# A nanobody against a DUF6898 domain

The nanobody covers a surface made of beta strand, neighboring loops and one side of a helix, where hydrophobic side chains lie among acidic ones and exposed backbone offers hydrogen bonds. This surface belongs to a DUF6898 domain-containing protein from Alphaproteobacteria.

Target sequence: MDKRSVIVEFHSVGSYVKVSAIDSESLVEVSIVGDPAAGEAALQRAAVRKLEYVLQQRKPAAPAARPRGGLVV

Starting nanobody: QVQLVESGGALVQPGGSLRLSCAASGFTVRSYLMRWYRQAPGKEREWVATIGIGGGNTAYEDSVKGRFTISRDDARNTVYLQMNSLKPEDTAVYYCAKMNPFTRYGFGTASWGQGTQVTVSS

The predicted pose of the binder on its target:
Amino acid sequence: MDKRSVIVEFHSVGSYVKVSAIDSESLVEVSIVGDPAAGEAALQRAAVRKLEYVLQQRKPAAPAARPRGGLVV
Amino acid sequence: QVQLVESGGALVQPGGSLRLSCAASGFTVRSYLMRWYRQAPGKEREWVATIGIGGGNTAYEDSVKGRFTISRDDARNTVYLQMNSLKPEDTAVYYCAKMNPFTRYGFGTASWGQGTQVTVSS
């Protein structure tokens, strides 16, 4: 039984952090840039919420977005 | 218990081709997001390709797009990376990774293999 999951990754960009969230089935990817001082849990939650929003917009069965860098909302 | 064993790395001339294999045990590759990464000496490990769960959607880093193909054989529980038109800058240790699901701590982690050396030299 295949279970969809979200992969979250953190990357330092100067004094900020880039947080990416990727849907394991569709490979839809989004990212946010945040202040490390906000804490990992808050940043992760923001990235996941952005991904959920993009997924909820229900891209057509064959999304036009390239499988890299995530979608601009 | 989870094991990933990469193989197929070799010395090859520019323009050549190689196929890397990642034999997995302890889990079903179709059920997890699987990736190839590579690491050249003195550089950070970088993402190369991704294959998604189920239907196997794929994504590639720009520098390898059109030259590399990730694929999966569910019956053999193996992930492949077909590398064509190889360039010296593709020289690296290539790692297969099982991407772990999001946890209650919110961090994705990966299980890695030992890697296989690809050397492209003129």

All structures and outcomes here are computed predictions, untested by experiment. Residues are numbered sequentially along each chain, not by an antibody scheme. Each candidate adds mutations to the template, meaning the best nanobody so far.

## At the target's loops and helix

Q: What does I53F do in CDR2?

A: Predicted binding is weaker. I53 rests against target D2, S24 and E25 and shares a backbone hydrogen bond with S24. The candidate has no reliable pose, so crowding by the larger ring is only a possible explanation.

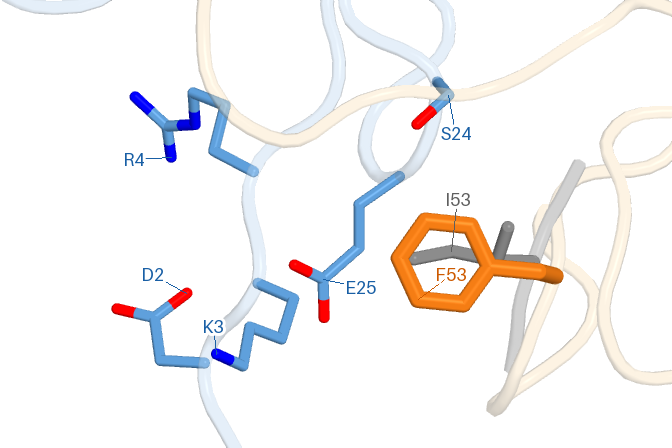
I53F beside target D2, S24 and E25, with the old side chain gray, the new one orange and target residues blue. The close-ups each come from a single predicted structure, whose polar contacts are dashed; the text goes by what most predictions agree on, which may be fewer bonds.

Q: How does L33H/G106P fare?

A: It ranks worse, and the starting design remains the template. There, L33 contacts target S24 and L27, while the G106 backbone hydrogen-bonds to target Q44. The new arrangement is uncertain: histidine may be too polar, or proline may distort CDR3.

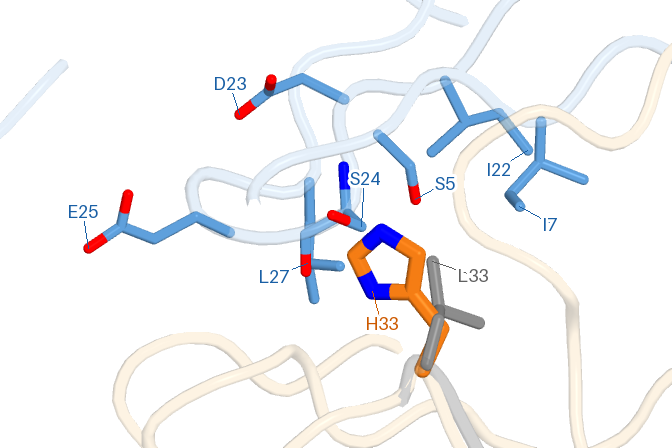
L33H overlaid on the template's pose, near target I7, S24 and L27.

## CDR3 along the target's first strand

Q: What follows from F102I/G108S?

A: Predicted binding is much stronger, and this becomes the template. I102 keeps the backbone hydrogen bond to target V6 and the packing against V8 and Q44. Where G108 only grazes target V8, S108 packs against I7 and V8 and hydrogen-bonds to the V8 backbone. The pose shifts, and binder R30 loses its salt bridge to target D2. Closer pairing with the strand may outweigh that loss, though this comparison cannot divide the credit between the mutations.

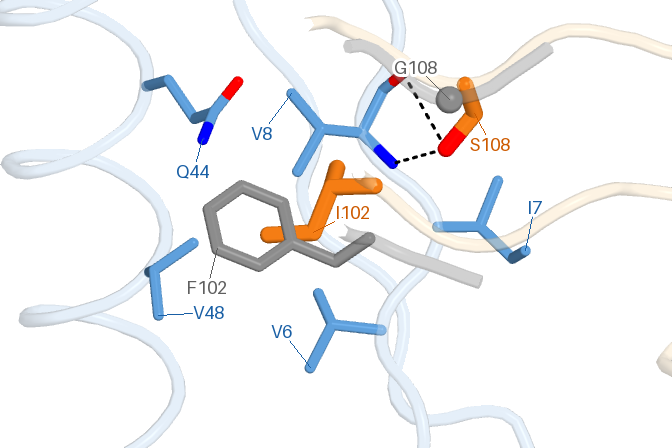
F102I/G108S with target V6, I7, V8 and Q44.

Q: What happens with P101M?

A: The candidate ranks far worse. P101 lies against target S5, and the methionine version cannot be placed with confidence. Proline restricts the backbone, so it may hold CDR3 in a shape that suits the strand.

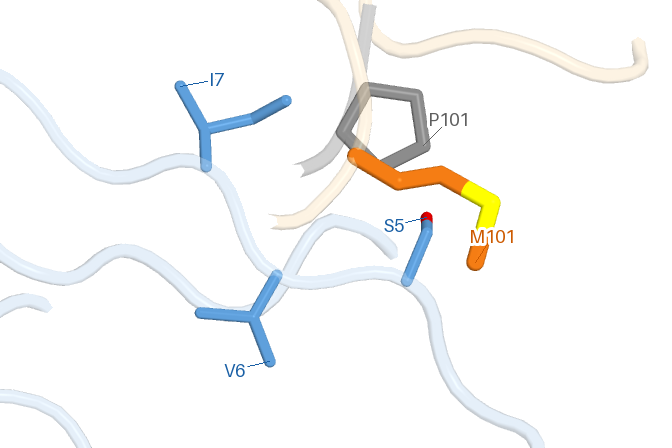
P101M beside target S5, V6 and I7.

Q: How does M99W compare?

A: It is predicted to be advantageous and joins the template. M99 contacts target I7, whereas the broad tryptophan ring reaches both I7 and E9, plausibly covering the strand better. Binder I102 gains packing on target V6, and binder F107 on target A41 and Q44. In exchange, binder L33 leaves target L27, and binder S108 loses its backbone-to-backbone bond with target V8.

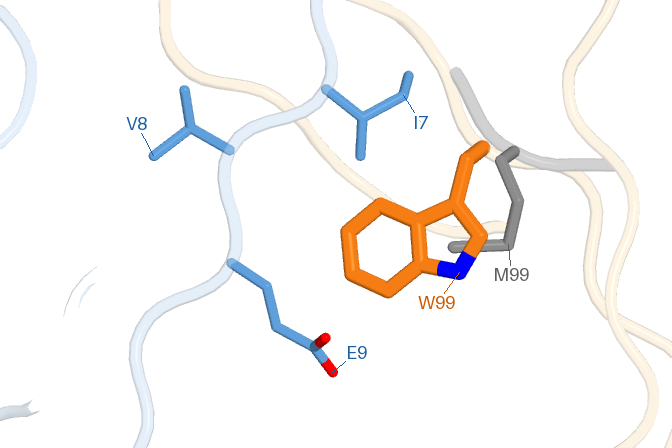
M99W with target I7, V8 and E9.

Q: What is the effect of P101M/S108I?

A: This is expected to be a much weaker binder. In the template, P101 touches target R4, S5 and I7, and S108 hydrogen-bonds to the backbone of target V8. No dependable pose emerges. P101M already fares badly alone, so the cost of losing the serine hydroxyl is unknown.

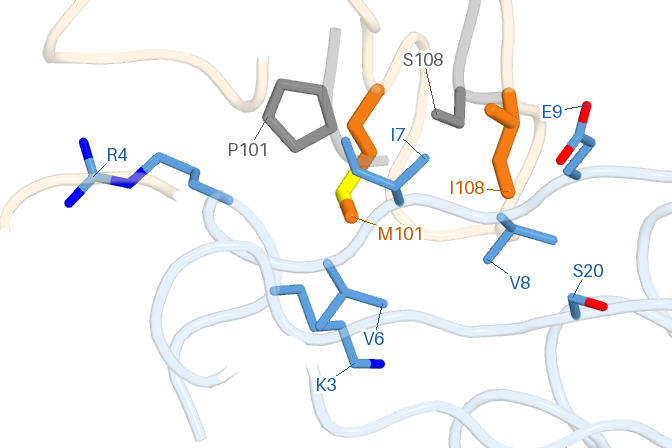
P101M/S108I overlaid on the template's pose, near target R4, I7 and V8.

## CDR2 and the helix-facing part of CDR3

Q: Where does I53Y/F107Q rank?

A: It ranks far worse, with its placement unresolved. I53 contacts target S24 and E25, while F107 sits among target F10, E40, A41 and Q44. Glutamine may serve that nonpolar packing poorly, and tyrosine, like phenylalanine earlier, may be too bulky at 53.

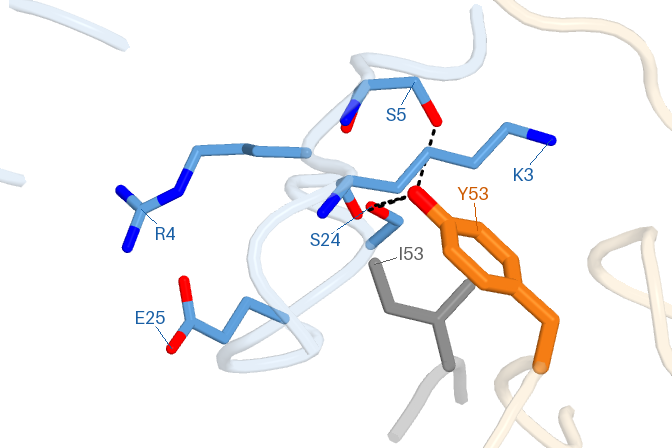
I53Y near target R4, S24 and E25.

Q: What does I102F do on its own?

A: Predicted binding is much weaker, so the template keeps I102. Both side chains contact target V8 and Q44, and the backbone bond to V6 persists. Phenylalanine reaches target V48 but gives up packing on K3 and V6, while binder P101 loses target I7. In this version of CDR3, the ring appears to fit less well along the strand.

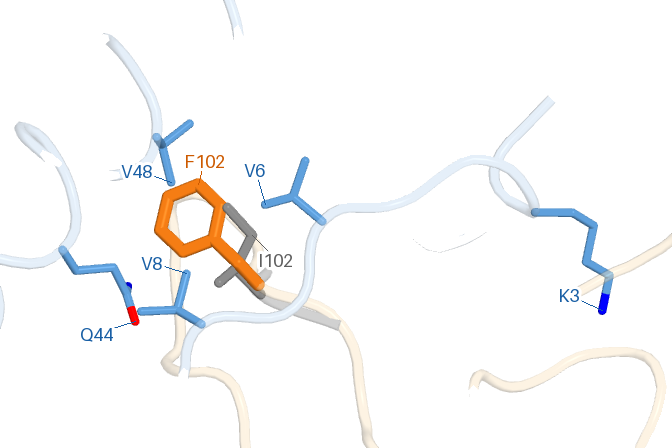
I102F among target K3, V6, V8, Q44 and V48.

Q: How about N57Y/F107Y?

A: The pair is predicted to be very damaging and yields no trustworthy pose. N57 hydrogen-bonds to the backbone of target E25 and touches L27, a geometry tyrosine may not reproduce. At 107, the added hydroxyl may fit poorly near target F10 and A41.

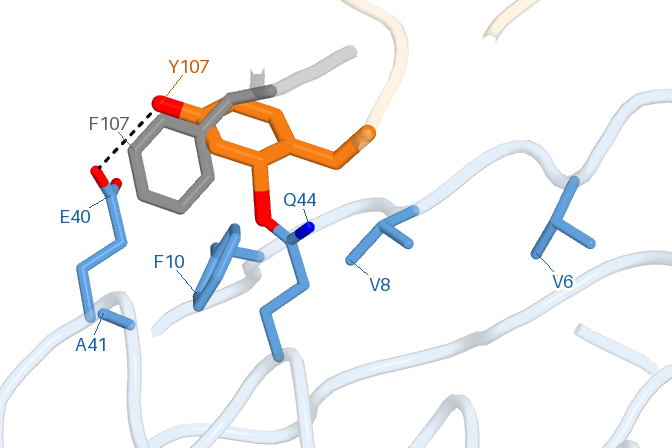
F107Y with target F10, E40, A41 and Q44.

Q: What comes of T58V/S108D?

A: A much weaker binder is expected. T58 only brushes target L27, whereas S108 lies directly against target I7 and V8. Burying a negative charge there could be costly, but the new contacts are uncertain and neither mutation is tested alone.

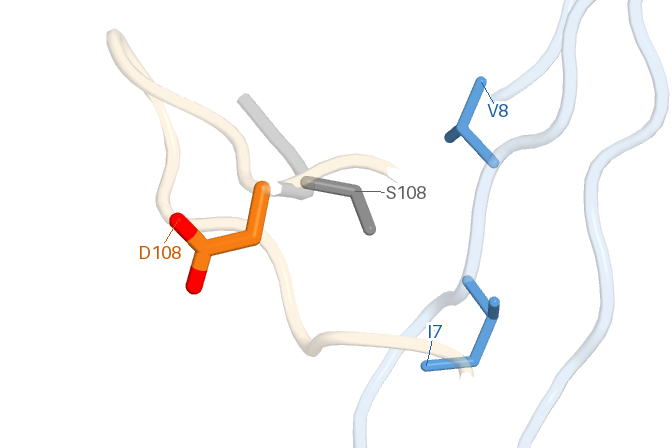
S108D beside target I7 and V8.

Q: What does I53A change?

A: It is predicted to be tolerated, ranking about the same, and the template keeps I53. Alanine retains the backbone bond and packing with target S24 but loses E25. Elsewhere, binder L33 gains target L27 and binder P101 gains target V6. This suggests that the backbone at 53 matters more than side-chain reach.

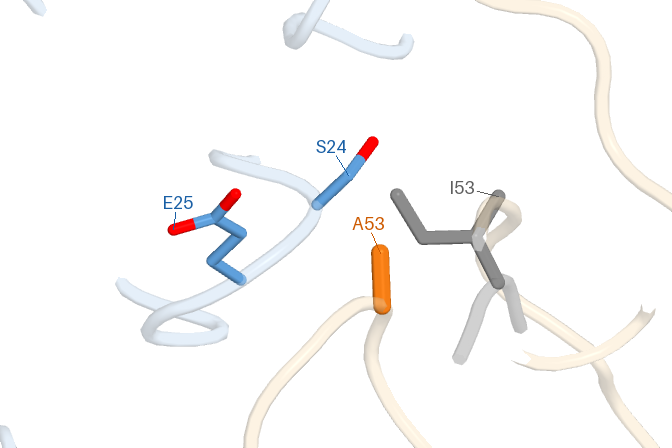
I53A beside target S24 and E25.

## The hydrophobic patch and its borders

Q: How does L33N/G52N perform?

A: Predicted binding is far weaker, and the pose is unclear. L33 packs against target I7 and S24, and G52 sits at the edge of contact with target S24 and L27. Asparagine may sacrifice hydrophobic contact at 33 or crowd the space at 52.

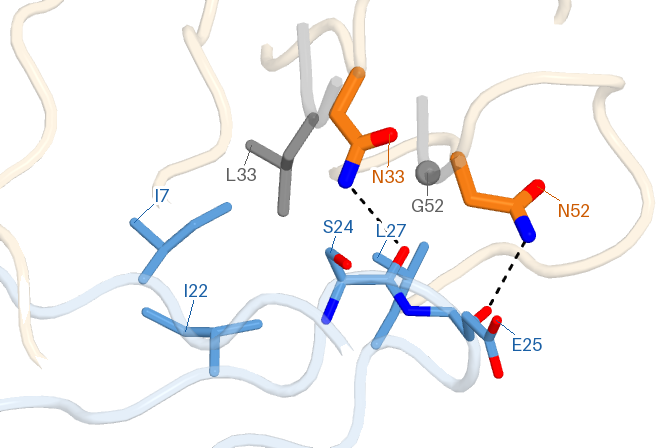
L33N/G52N with target I7, S24 and L27.

Q: What results from N100L/G106T?

A: It ranks far worse. N100 scarcely meets target I7, and G106 reaches target Q44 through its backbone. With no reliable new pose, the contacts do not explain the drop, though either residue might support the shape of CDR3.

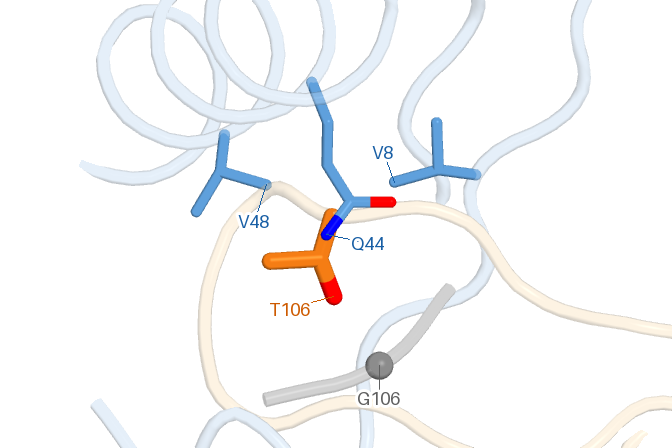
G106T overlaid on the template's pose, near target V8, Q44 and V48.

Q: What does T50Y do?

A: The mutation is predicted to be highly damaging. Compact T50 rests on target L27, and a tyrosine ring may need more room than this spot offers. The modelled complex is too uncertain to confirm a clash.

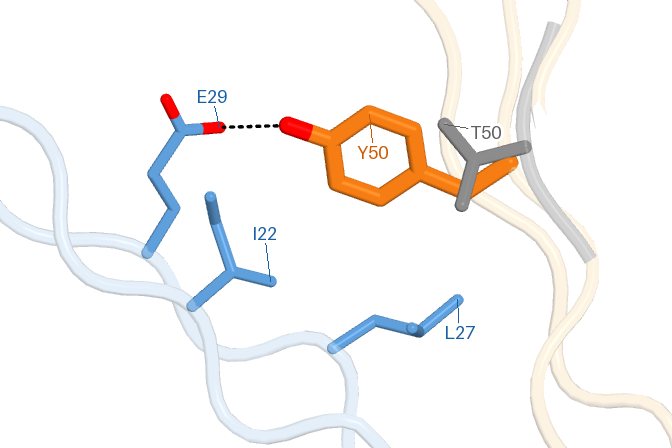
T50Y near target I22, L27 and E29.

Q: Where does I53D/S108D stand?

A: It ranks far worse and has no well-defined pose. One aspartate replaces a side chain touching acidic target E25, and the other replaces one against nonpolar target I7 and V8. Repulsion and charge burial are both plausible. Both candidates with S108D fare badly, which casts suspicion on it without isolating it.

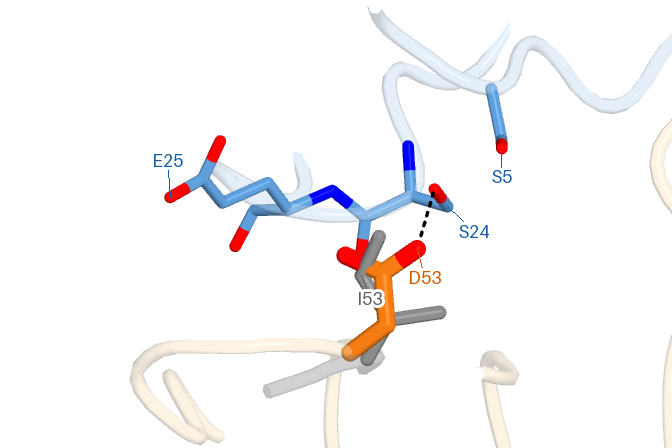
I53D with target S5, S24 and E25.

Q: And L33F/G52E?

A: This is expected to be a far weaker binder. Both mutations add bulk near target S24, where L33 already makes contact and G52 lies close. Overfilling is a reasonable guess, although the new side chains cannot be located reliably.

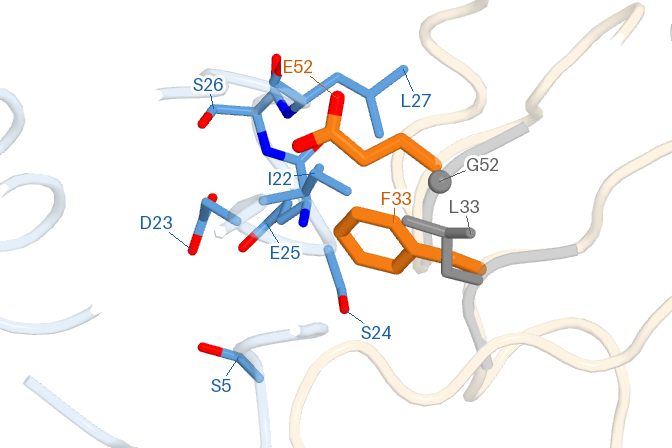
L33F/G52E overlaid on the template's pose, near target I22, S24, E25 and L27.

Q: How does G52L/P101L turn out?

A: Predicted binding is much weaker, without a convincing pose. Leucine enlarges position 52 beside target S24 and L27, and also replaces the proline against target R4, S5 and I7. Crowding or lost loop rigidity would each fit the other results at these positions.

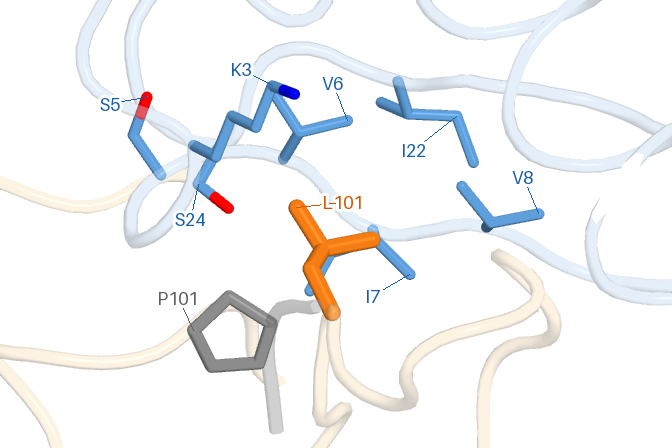
P101L overlaid on the template's pose, near target S5, V6 and I7.

## The strand, the helix and the salt bridge

Q: What happens with I102F/F107P?

A: The candidate ranks better and becomes the template. F102 keeps isoleucine's contacts with target K3, V6, V8 and Q44 and adds V48. P107 retains target F10 and E40, gives up A41 and Q44, and gains V8. The binder's T103 backbone now hydrogen-bonds to target Q44. Binder S108 recovers its backbone-to-backbone bond with target V8 while losing packing there, and binder P101 loses target S5 and I7.

Because I102F alone ranks far worse on the same template, F107P is what changes its fate. Proline may reshape the loop or free space for the ring.

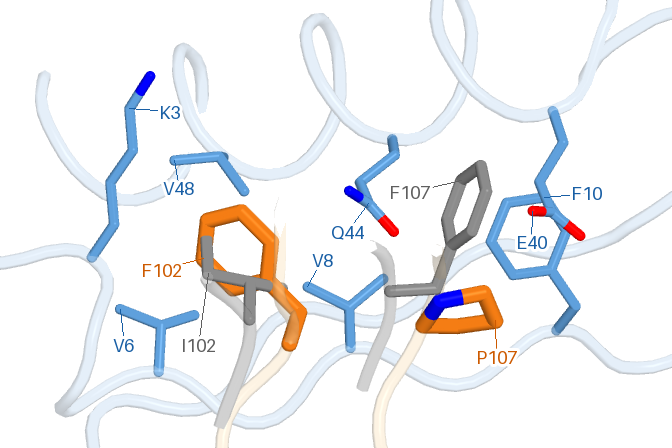
I102F/F107P with target V6, V8, F10, E40, Q44 and V48.

Q: What is the effect of R35I/I53L?

A: It is predicted to be very damaging, so neither mutation is kept. R35 forms a salt bridge with target E9, which isoleucine cannot make. Leucine also changes the branching beside target S24 and E25. The lost charge pair is a likely cause, but the pose is uncertain and the two effects are not separated.

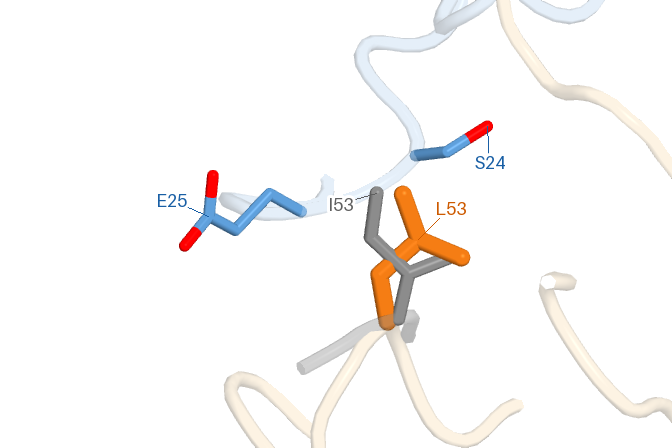
I53L overlaid on the template's pose, beside target S24 and E25.

## The whole interface

The best design carries M99W/F107P/G108S, with position 102 back at its original phenylalanine. It ranks far better than the start, and its interface is predicted with confidence.

Final nanobody: QVQLVESGGALVQPGGSLRLSCAASGFTVRSYLMRWYRQAPGKEREWVATIGIGGGNTAYEDSVKGRFTISRDDARNTVYLQMNSLKPEDTAVYYCAKWNPFTRYGPSTASWGQGTQVTVSS

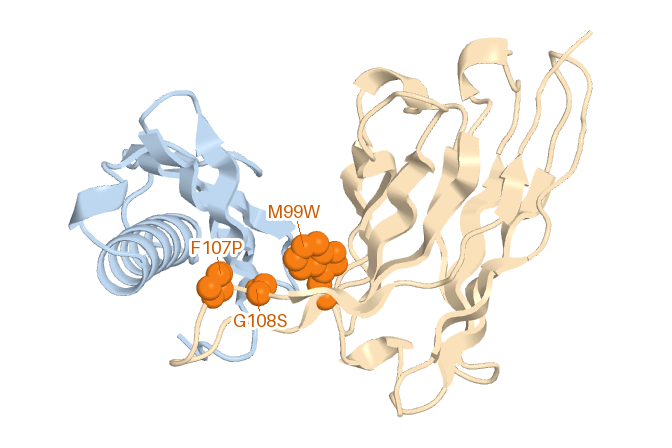
The final complex, with the target pale blue, the binder pale orange and the side chains of M99W/F107P/G108S as orange spheres.

The predictions favor a CDR3 that pairs with the target's first strand, through backbone bonds from binder 102 to target V6 and from binder 108 to target V8. Around those bonds, they favor a broad aromatic at 99 over target I7 and E9, proline at 101, and a small serine at 108. Positions 102 and 107 are best chosen together: isoleucine is preferred at 102 alongside F107, but F102 with P107 ranks highest.

Elsewhere, the favored binder keeps positively charged R35 opposite target E9, aliphatic L33 against target I7 and S24, compact T50 on target L27, and N57 bonded to the backbone of target E25. Isoleucine or alanine serves at 53, where the backbone bonds to target S24.

The predictions argue against aromatic rings at 50 and 53 and against replacing P101. On the less direct evidence of paired mutations, they also discourage aspartate or isoleucine at 108, removing the charge at 35, and replacing the glycines at 52 and 106.